Editing a minibinder against UPF0102 protein EPN81_02375

The starting design is a minibinder of 64 residues that lays three helices against its target, UPF0102 protein EPN81_02375 from the Patescibacteria group. All structures and binding effects described here are computed, and none has been measured in a laboratory.

Target sequence: MDDRRRFGNAGEQLAAEFLQSQGLRVIERQYKKTFGEIDLICQDGDEVVFVEVKSRSTFAFGYPEDSVTPQKIRHILRVAQGYLLETKQAHLPWRIDVLAIEFQEAPPKITHIKNIDIPERFW

Starting design: SEEERKERVRKAFLKLLALFLRYVKRKENGEDVEEEENFWNFKGLKIEEVKETLESAYKKIFLQ

The two are predicted to dock like this:
Amino acid sequence: MDDRRRFGNAGEQLAAEFLQSQGLRVIERQYKKTFGEIDLICQDGDEVVFVEVKSRSTFAFGYPEDSVTPQKIRHILRVAQGYLLETKQAHLPWRIDVLAIEFQEAPPKITHIKNIDIPERFW
Amino acid sequence: SEEERKERVRKAFLKLLALFLRYVKRKENGEDVEEEENFWNFKGLKIEEVKETLESAYKKIFLQ
Repeated sequence: MDDRRRFGNAGEQLAAEFLQSQGLRVIERQYKKTFGEIDLICQDGDEVVFVEVKSRSTFAFGYPEDSVTPQKIRHILRVAQGYLLETKQAHLPWRIDVLAIEFQEAPPKITHIKNIDIPERFW
Repeated sequence: SEEERKERVRKAFLKLLALFLRYVKRKENGEDVEEEENFWNFKGLKIEEVKETLESAYKKIFLQ
């Protein structure tokens, strides 16, 4: 077993368990395309939720989502639109969430930022 | 809100449609479309299949 995959799986597993506890259903994990990747794809009622999982081990001077670069947002958006088209769900509501995990605490602190803004310039 | 979510769906779809139409035109003109084909040809879908999917989504978003 690849130890890096195992560590990544542990963080994503914690994220998946947290999201399930919030009423979301996890549909896909590590959904990859040549132009990007989405960590988790979930269903919240009729809304498709694309989740970026971020780990932070340092003091943040703002939101954990401040570590999500504009380039990363564009990649997530492109992959998300591809997924919606492939699965014929482009007509359904959807959103992008960030789940920030701070491992310096026990248990790890989880911050769920729902429905991040997508500035016009990223389209 | 519900209206904000509907507006996001409309906006996202119109952007996707615009990108698709530009891709088709550039490909017909013999331009370099390698990056666009990485996006539009996923899972071996042909342009006609993508068009049908976009038309179906259009009807659901705008004509319901």

Target residues are always labelled as such, and all others belong to the binder. On helix 1, R5 forms a salt bridge with target E47, while K11 and K15 pair with target E120 and rest against target W123. Helix 2 sets F39, W40, F42 and K43 along the target helix that includes Q81 to E86. Helix 3 meets target L85 and H91. This design is the first reference, and each mutant is made from, and compared with, the reference current at the time.

1. Changing L to Q at position 16 and F to W at position 39 is predicted to destabilize the complex greatly. In the reference, L16 grazes target Q81, and F39 lies against target F35, Q81 and G82. The mutant cannot be placed reliably. The larger ring may not fit, though the polar glutamine could also be responsible.

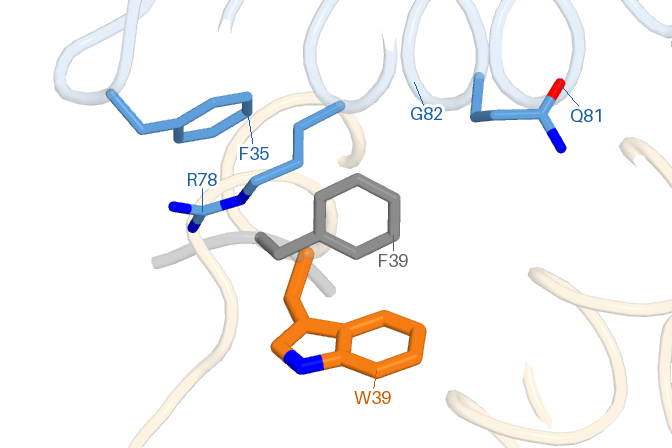
F to W at position 39, overlaid on the reference pose, with the old side chain gray, the new one orange and target F35, R78, Q81 and G82 blue. Only one of the repeated predictions is pictured each time, with dashes for its possible hydrogen bonds; the text follows the consensus of the predictions, so the two can differ.

2. With N to K at position 41, predicted affinity is essentially unchanged, and the reference stays. Neither side chain keeps a contact with the target, which may explain the tolerance. The pose does shift, with R5 trading target E47 for target D46 and R8 taking over the vacated salt bridge.

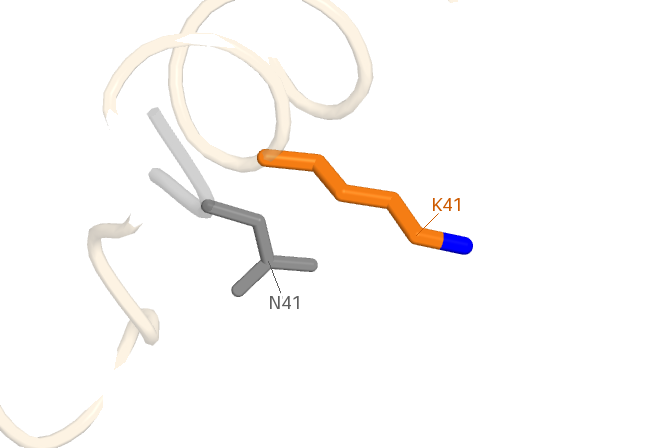
N to K at position 41, with no target residue near enough to draw.

3. The mutant with I to M at position 61 comes out behind in the prediction. Both side chains touch target H91, so that contact does not explain the result. Elsewhere, some contacts form while others go, including V9 against target H91 and F39 against target G82.

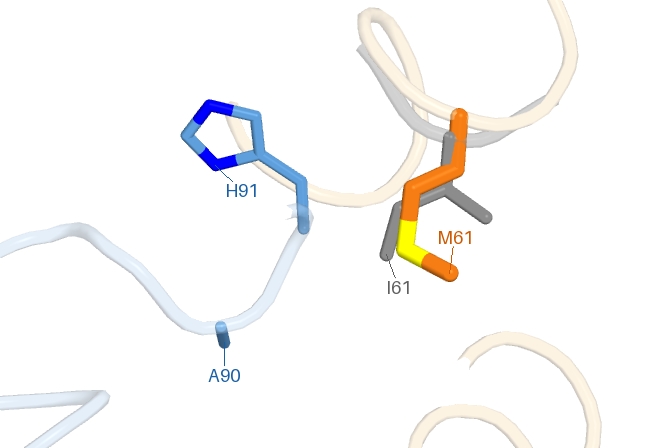
I to M at position 61, beside target A90 and H91.

4. Editing L to P at position 54 is expected to hurt badly. L54 rests on target L85, and the mutant has no dependable pose. Proline lacks the backbone hydrogen that a helix uses for bonding, so it probably distorts helix 3 as well as removing a hydrophobic contact.

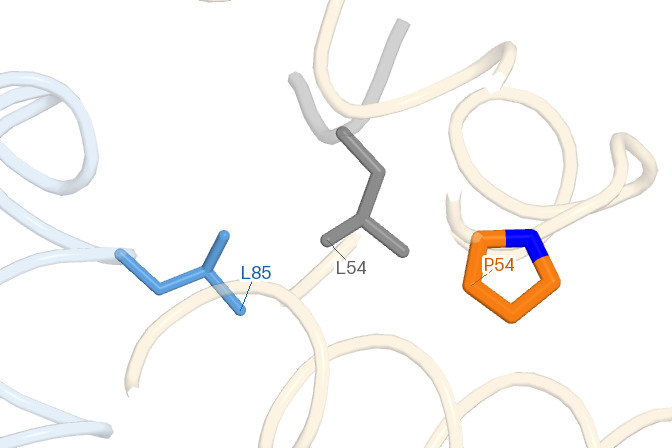
L to P at position 54, overlaid on the reference pose near target L85.

5. A mutant with R to N at position 5, T to D at position 53 and K to A at position 60 is far less likely to bind, by the model. The original residues meet target E47, L85 and H91, respectively, and no clear arrangement replaces theirs. Losing a salt bridge and putting a charge beside leucine are both plausible costs.

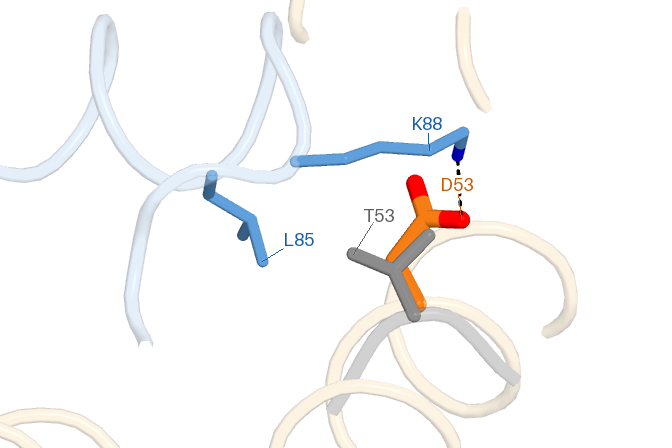
T to D at position 53, with target L85 and K88.

6. With R to M at position 8 and K to E at position 11, predicted affinity is much lower. In the reference, R8 touches target W94 and hydrogen bonds to target N115, while K11 pairs with target E120. The mutant's placement is uncertain, but E11 might repel that former partner.

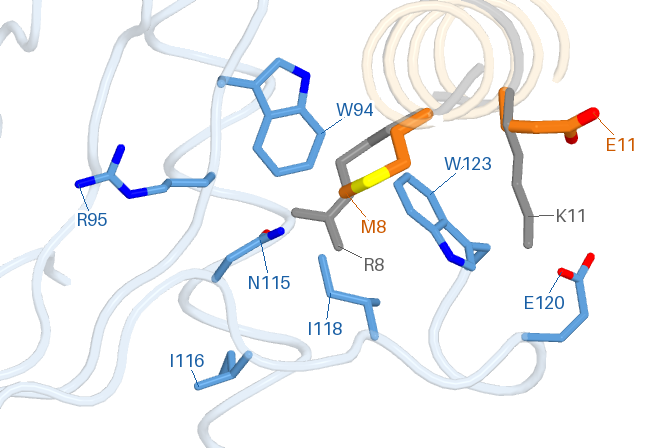
R to M at position 8 and K to E at position 11, overlaid on the reference pose near target W94, N115, E120 and W123.

7. Combining R to Y at position 8, A to E at position 12 and F to E at position 42 comes out far behind in the prediction. A12 sits against target W123, F42 covers target G82, L85 and E86, and R8 touches target W94. Burying new charges may be costly, but without a trustworthy pose or separate edits, the cause stays open.

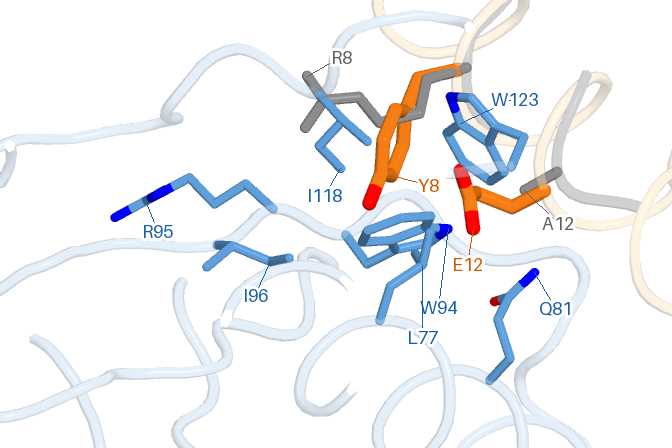
R to Y at position 8 and A to E at position 12, overlaid on the reference pose near target Q81, W94 and W123.

8. Changing K to R at position 15 and T to I at position 53 is predicted to stabilize the complex, and this mutant becomes the reference. Position 15 gives up its salt bridge to target E120, but keeps touching target W123 and adds a hydrogen bond to its backbone. I53 only brushes target L85 and K88, and R5 gains contact with target P93. Arginine's broader hydrogen bonding group may help, though either edit could carry the gain.

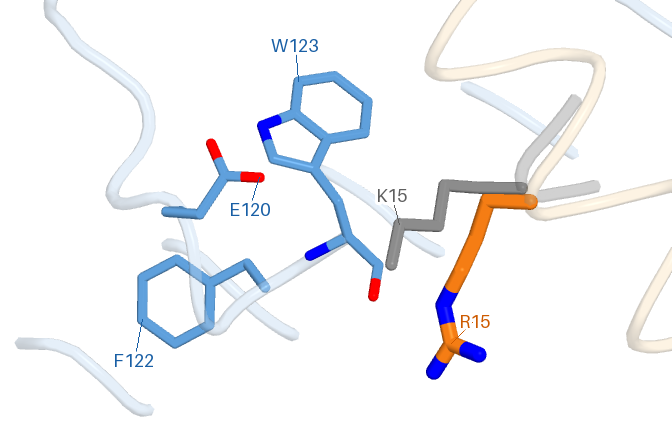
K to R at position 15, with target E120, F122 and W123.

9. Editing V to A at position 9 is expected to help, and the edit joins the reference. Valine touches target H91, whereas alanine meets target P93. A12 now reaches target W94, R8 leaves target W94 and N115 to pair with target E47, and R15 replaces K11 as the partner of target E120. The smaller side chain seems to let helix 1 settle more favorably.

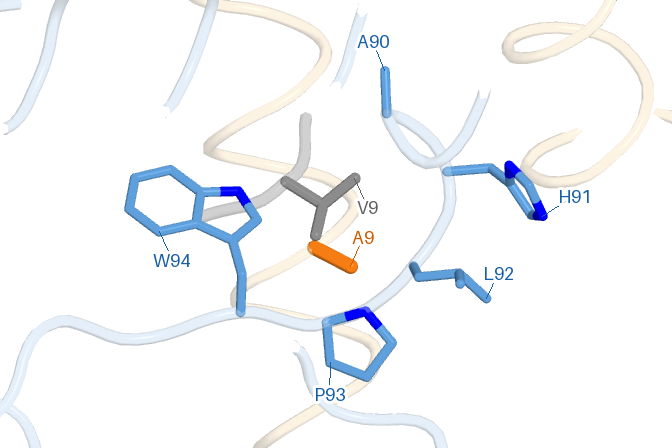
V to A at position 9, beside target residues A90 to W94.

10. With L to V at position 19 and F to D at position 39, predicted affinity falls steeply. D39 forms a salt bridge with target R78 and still touches target F35, but loses the ring's contacts with target Q81, G82 and L85. Position 19 touches the target only lightly in either form. The new charge pair probably cannot repay the lost packing, although the edits are not separated.

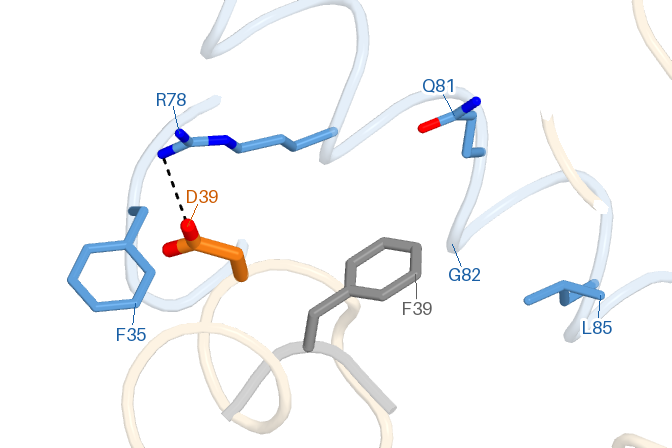
F to D at position 39, among target F35, R78, Q81, G82 and L85.

11. On its own, F to E at position 42 is predicted to destabilize the complex severely. The ring lies on target L85 and E86, while the glutamate finds no lasting partner. The pose shifts, and R15 loses target E120. In this setting, the edit likely removes useful packing and brings a negative charge too near target E86.

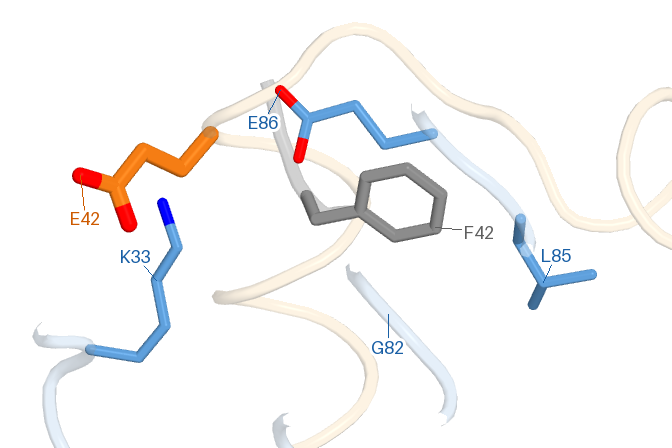
F to E at position 42, with target K33, G82, L85 and E86.

12. The mutant with R to T at position 8, F to L at position 39 and K to D at position 60 is much less likely to bind, by the model. It replaces the partner of target E47, the ring spanning target F35 and the adjacent helix, and a neighbor of target H91. No convincing pose emerges to show which loss matters most.

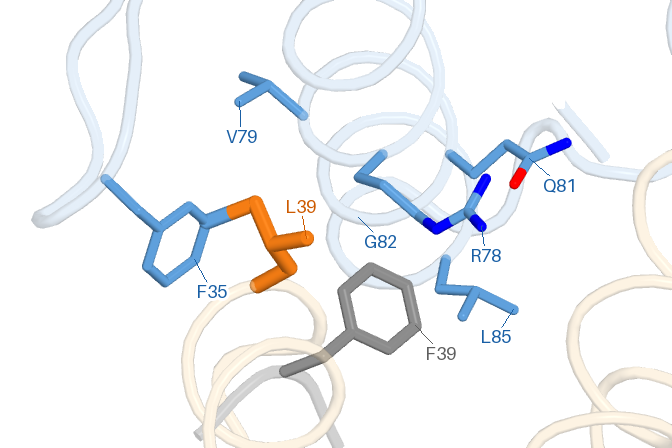
F to L at position 39, near target F35, R78, Q81, G82 and L85.

13. Combining F to E at position 42, K to V at position 43 and V to A at position 50 comes out ahead in the prediction, and all three edits enter the reference. E42 now lies along target K33, T34 and F35, with hydrogen bonds to the first two. Where K43 touches target E86, V43 covers target G82 and L85. Position 50 has no persistent contact before or after. Since E42 alone is predicted to hurt, its neighbors matter: valine plausibly takes over the hydrophobic role of F42, while glutamate finds polar partners.

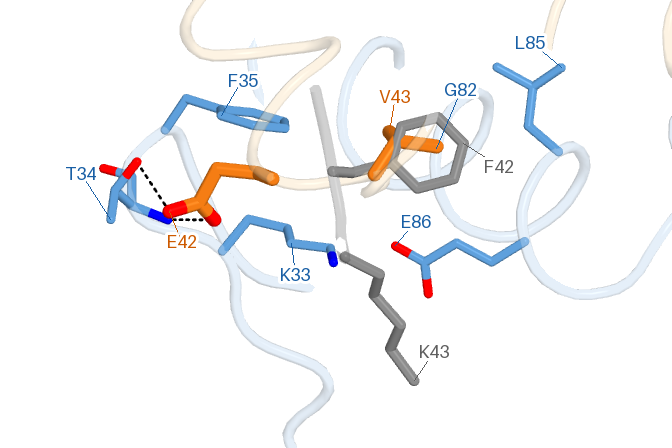
F to E at position 42 and K to V at position 43, with target K33, T34, F35, G82, L85 and E86.

14. Changing F to K at position 39 and W to I at position 40 is expected to hurt greatly. Both original rings touch target L85, and the mutant cannot be positioned with confidence. As in mutant 10, a charge at position 39 probably suits this largely nonpolar patch poorly, though losing tryptophan may contribute.

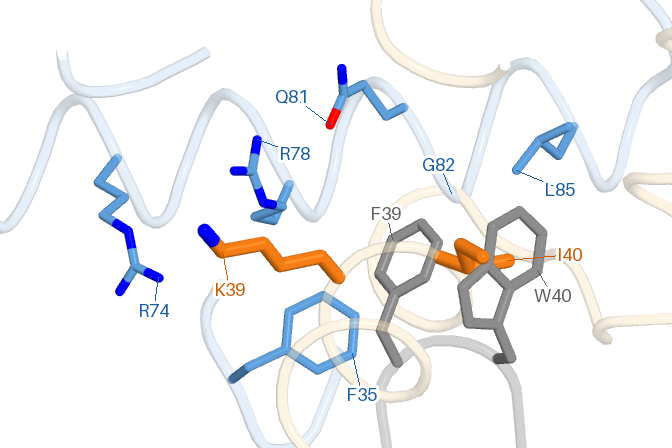
F to K at position 39 and W to I at position 40, overlaid on the reference pose near target F35, R78, Q81 and L85.

15. With V to D at position 43 and I to S at position 61, predicted affinity is far lower. V43 covers target G82 and L85, and I61 leans on target H91. The new pose is unresolved, but making both hydrophobic contacts polar is a likely cause.

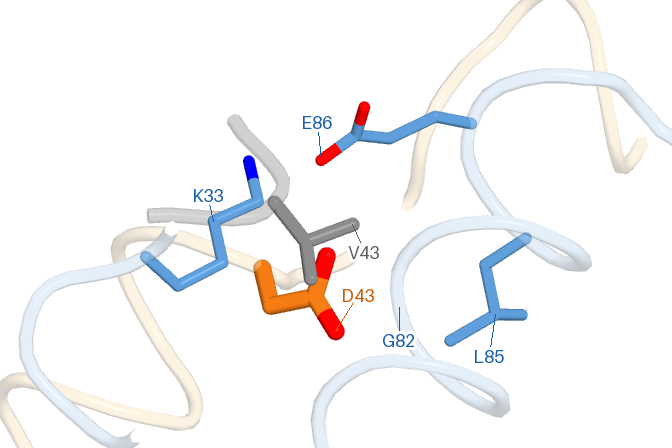
V to D at position 43, overlaid on the reference pose near target K33, G82, L85 and E86.

16. The mutant with I to V at position 53 and A to K at position 57 falls far behind in the prediction. In the reference, I53 meets target K88, and A57 nestles against target A90 and H91. A long, charged lysine may crowd that loop, although there is no reliable pose to confirm it.

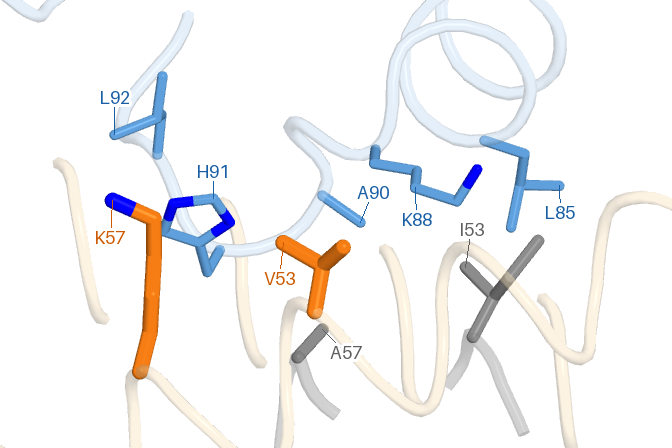
A to K at position 57 and I to V at position 53, overlaid on the reference pose near target K88, A90 and H91.

17. Editing R to Q at position 8, R to W at position 15 and A to V at position 57 is predicted to destabilize the complex strongly. Q8 touches target W94, W15 spreads over target L77, R78 and W123, and V57 stays against target A90 and H91. However, the arginines' salt bridges to target E47 and E120 disappear. That loss may outweigh the new packing, even though K11 pairs with target E120 again.

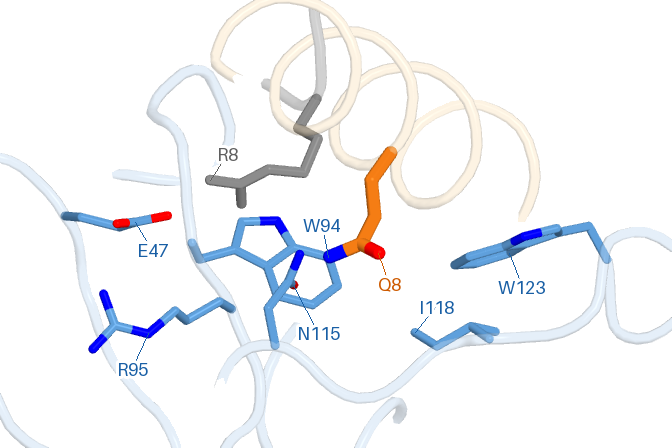
R to Q at position 8, near target E47, W94, R95 and N115.

The best design is mutant 13, which also carries the edits of mutants 8 and 9. It differs from the start by A9, R15, E42, V43, A50 and I53. Its interface is confidently modelled, and its predicted affinity is far higher than that of the starting design.

Final design: SEEERKERARKAFLRLLALFLRYVKRKENGEDVEEEENFWNEVGLKIEEAKEILESAYKKIFLQ

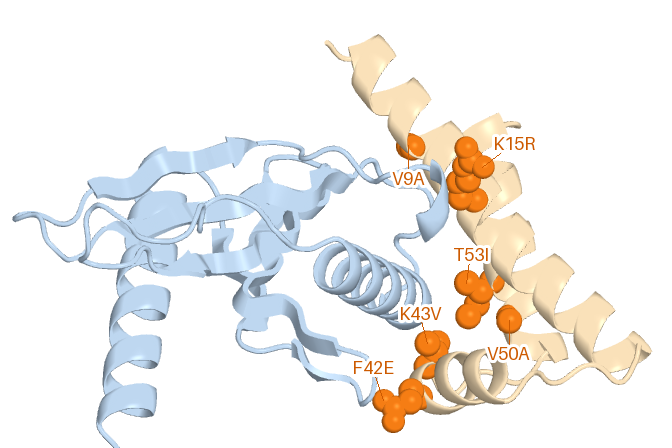
The final complex, with the target pale blue, the binder pale orange and the side chains that differ from the start as orange spheres.

Against this target, the predictions favor a hydrophobic center with polar contacts around it. The center has phenylalanine at position 39, joined around target L85 by L16, W40, V43 and L54. On helix 1, they favor arginines at positions 5, 8 and 15, facing target D46, E47 and E120, with small side chains at positions 9 and 12 beside target P93 and W94. Glutamate at position 42 is favored only alongside V43 and A50, where it bonds to target K33 and T34. Helix 3 follows the target's K88 to H91 loop with I53, a small A57, K60 and I61, where isoleucine is preferred to methionine.

The predictions argue against proline at position 54 and against placing glutamate at position 42 alone. Less certainly, since the edits come in groups, they also disfavor removing the positive charges of helix 1 and putting charged side chains at positions 12, 39 or 57, or aspartate at positions 43 or 53.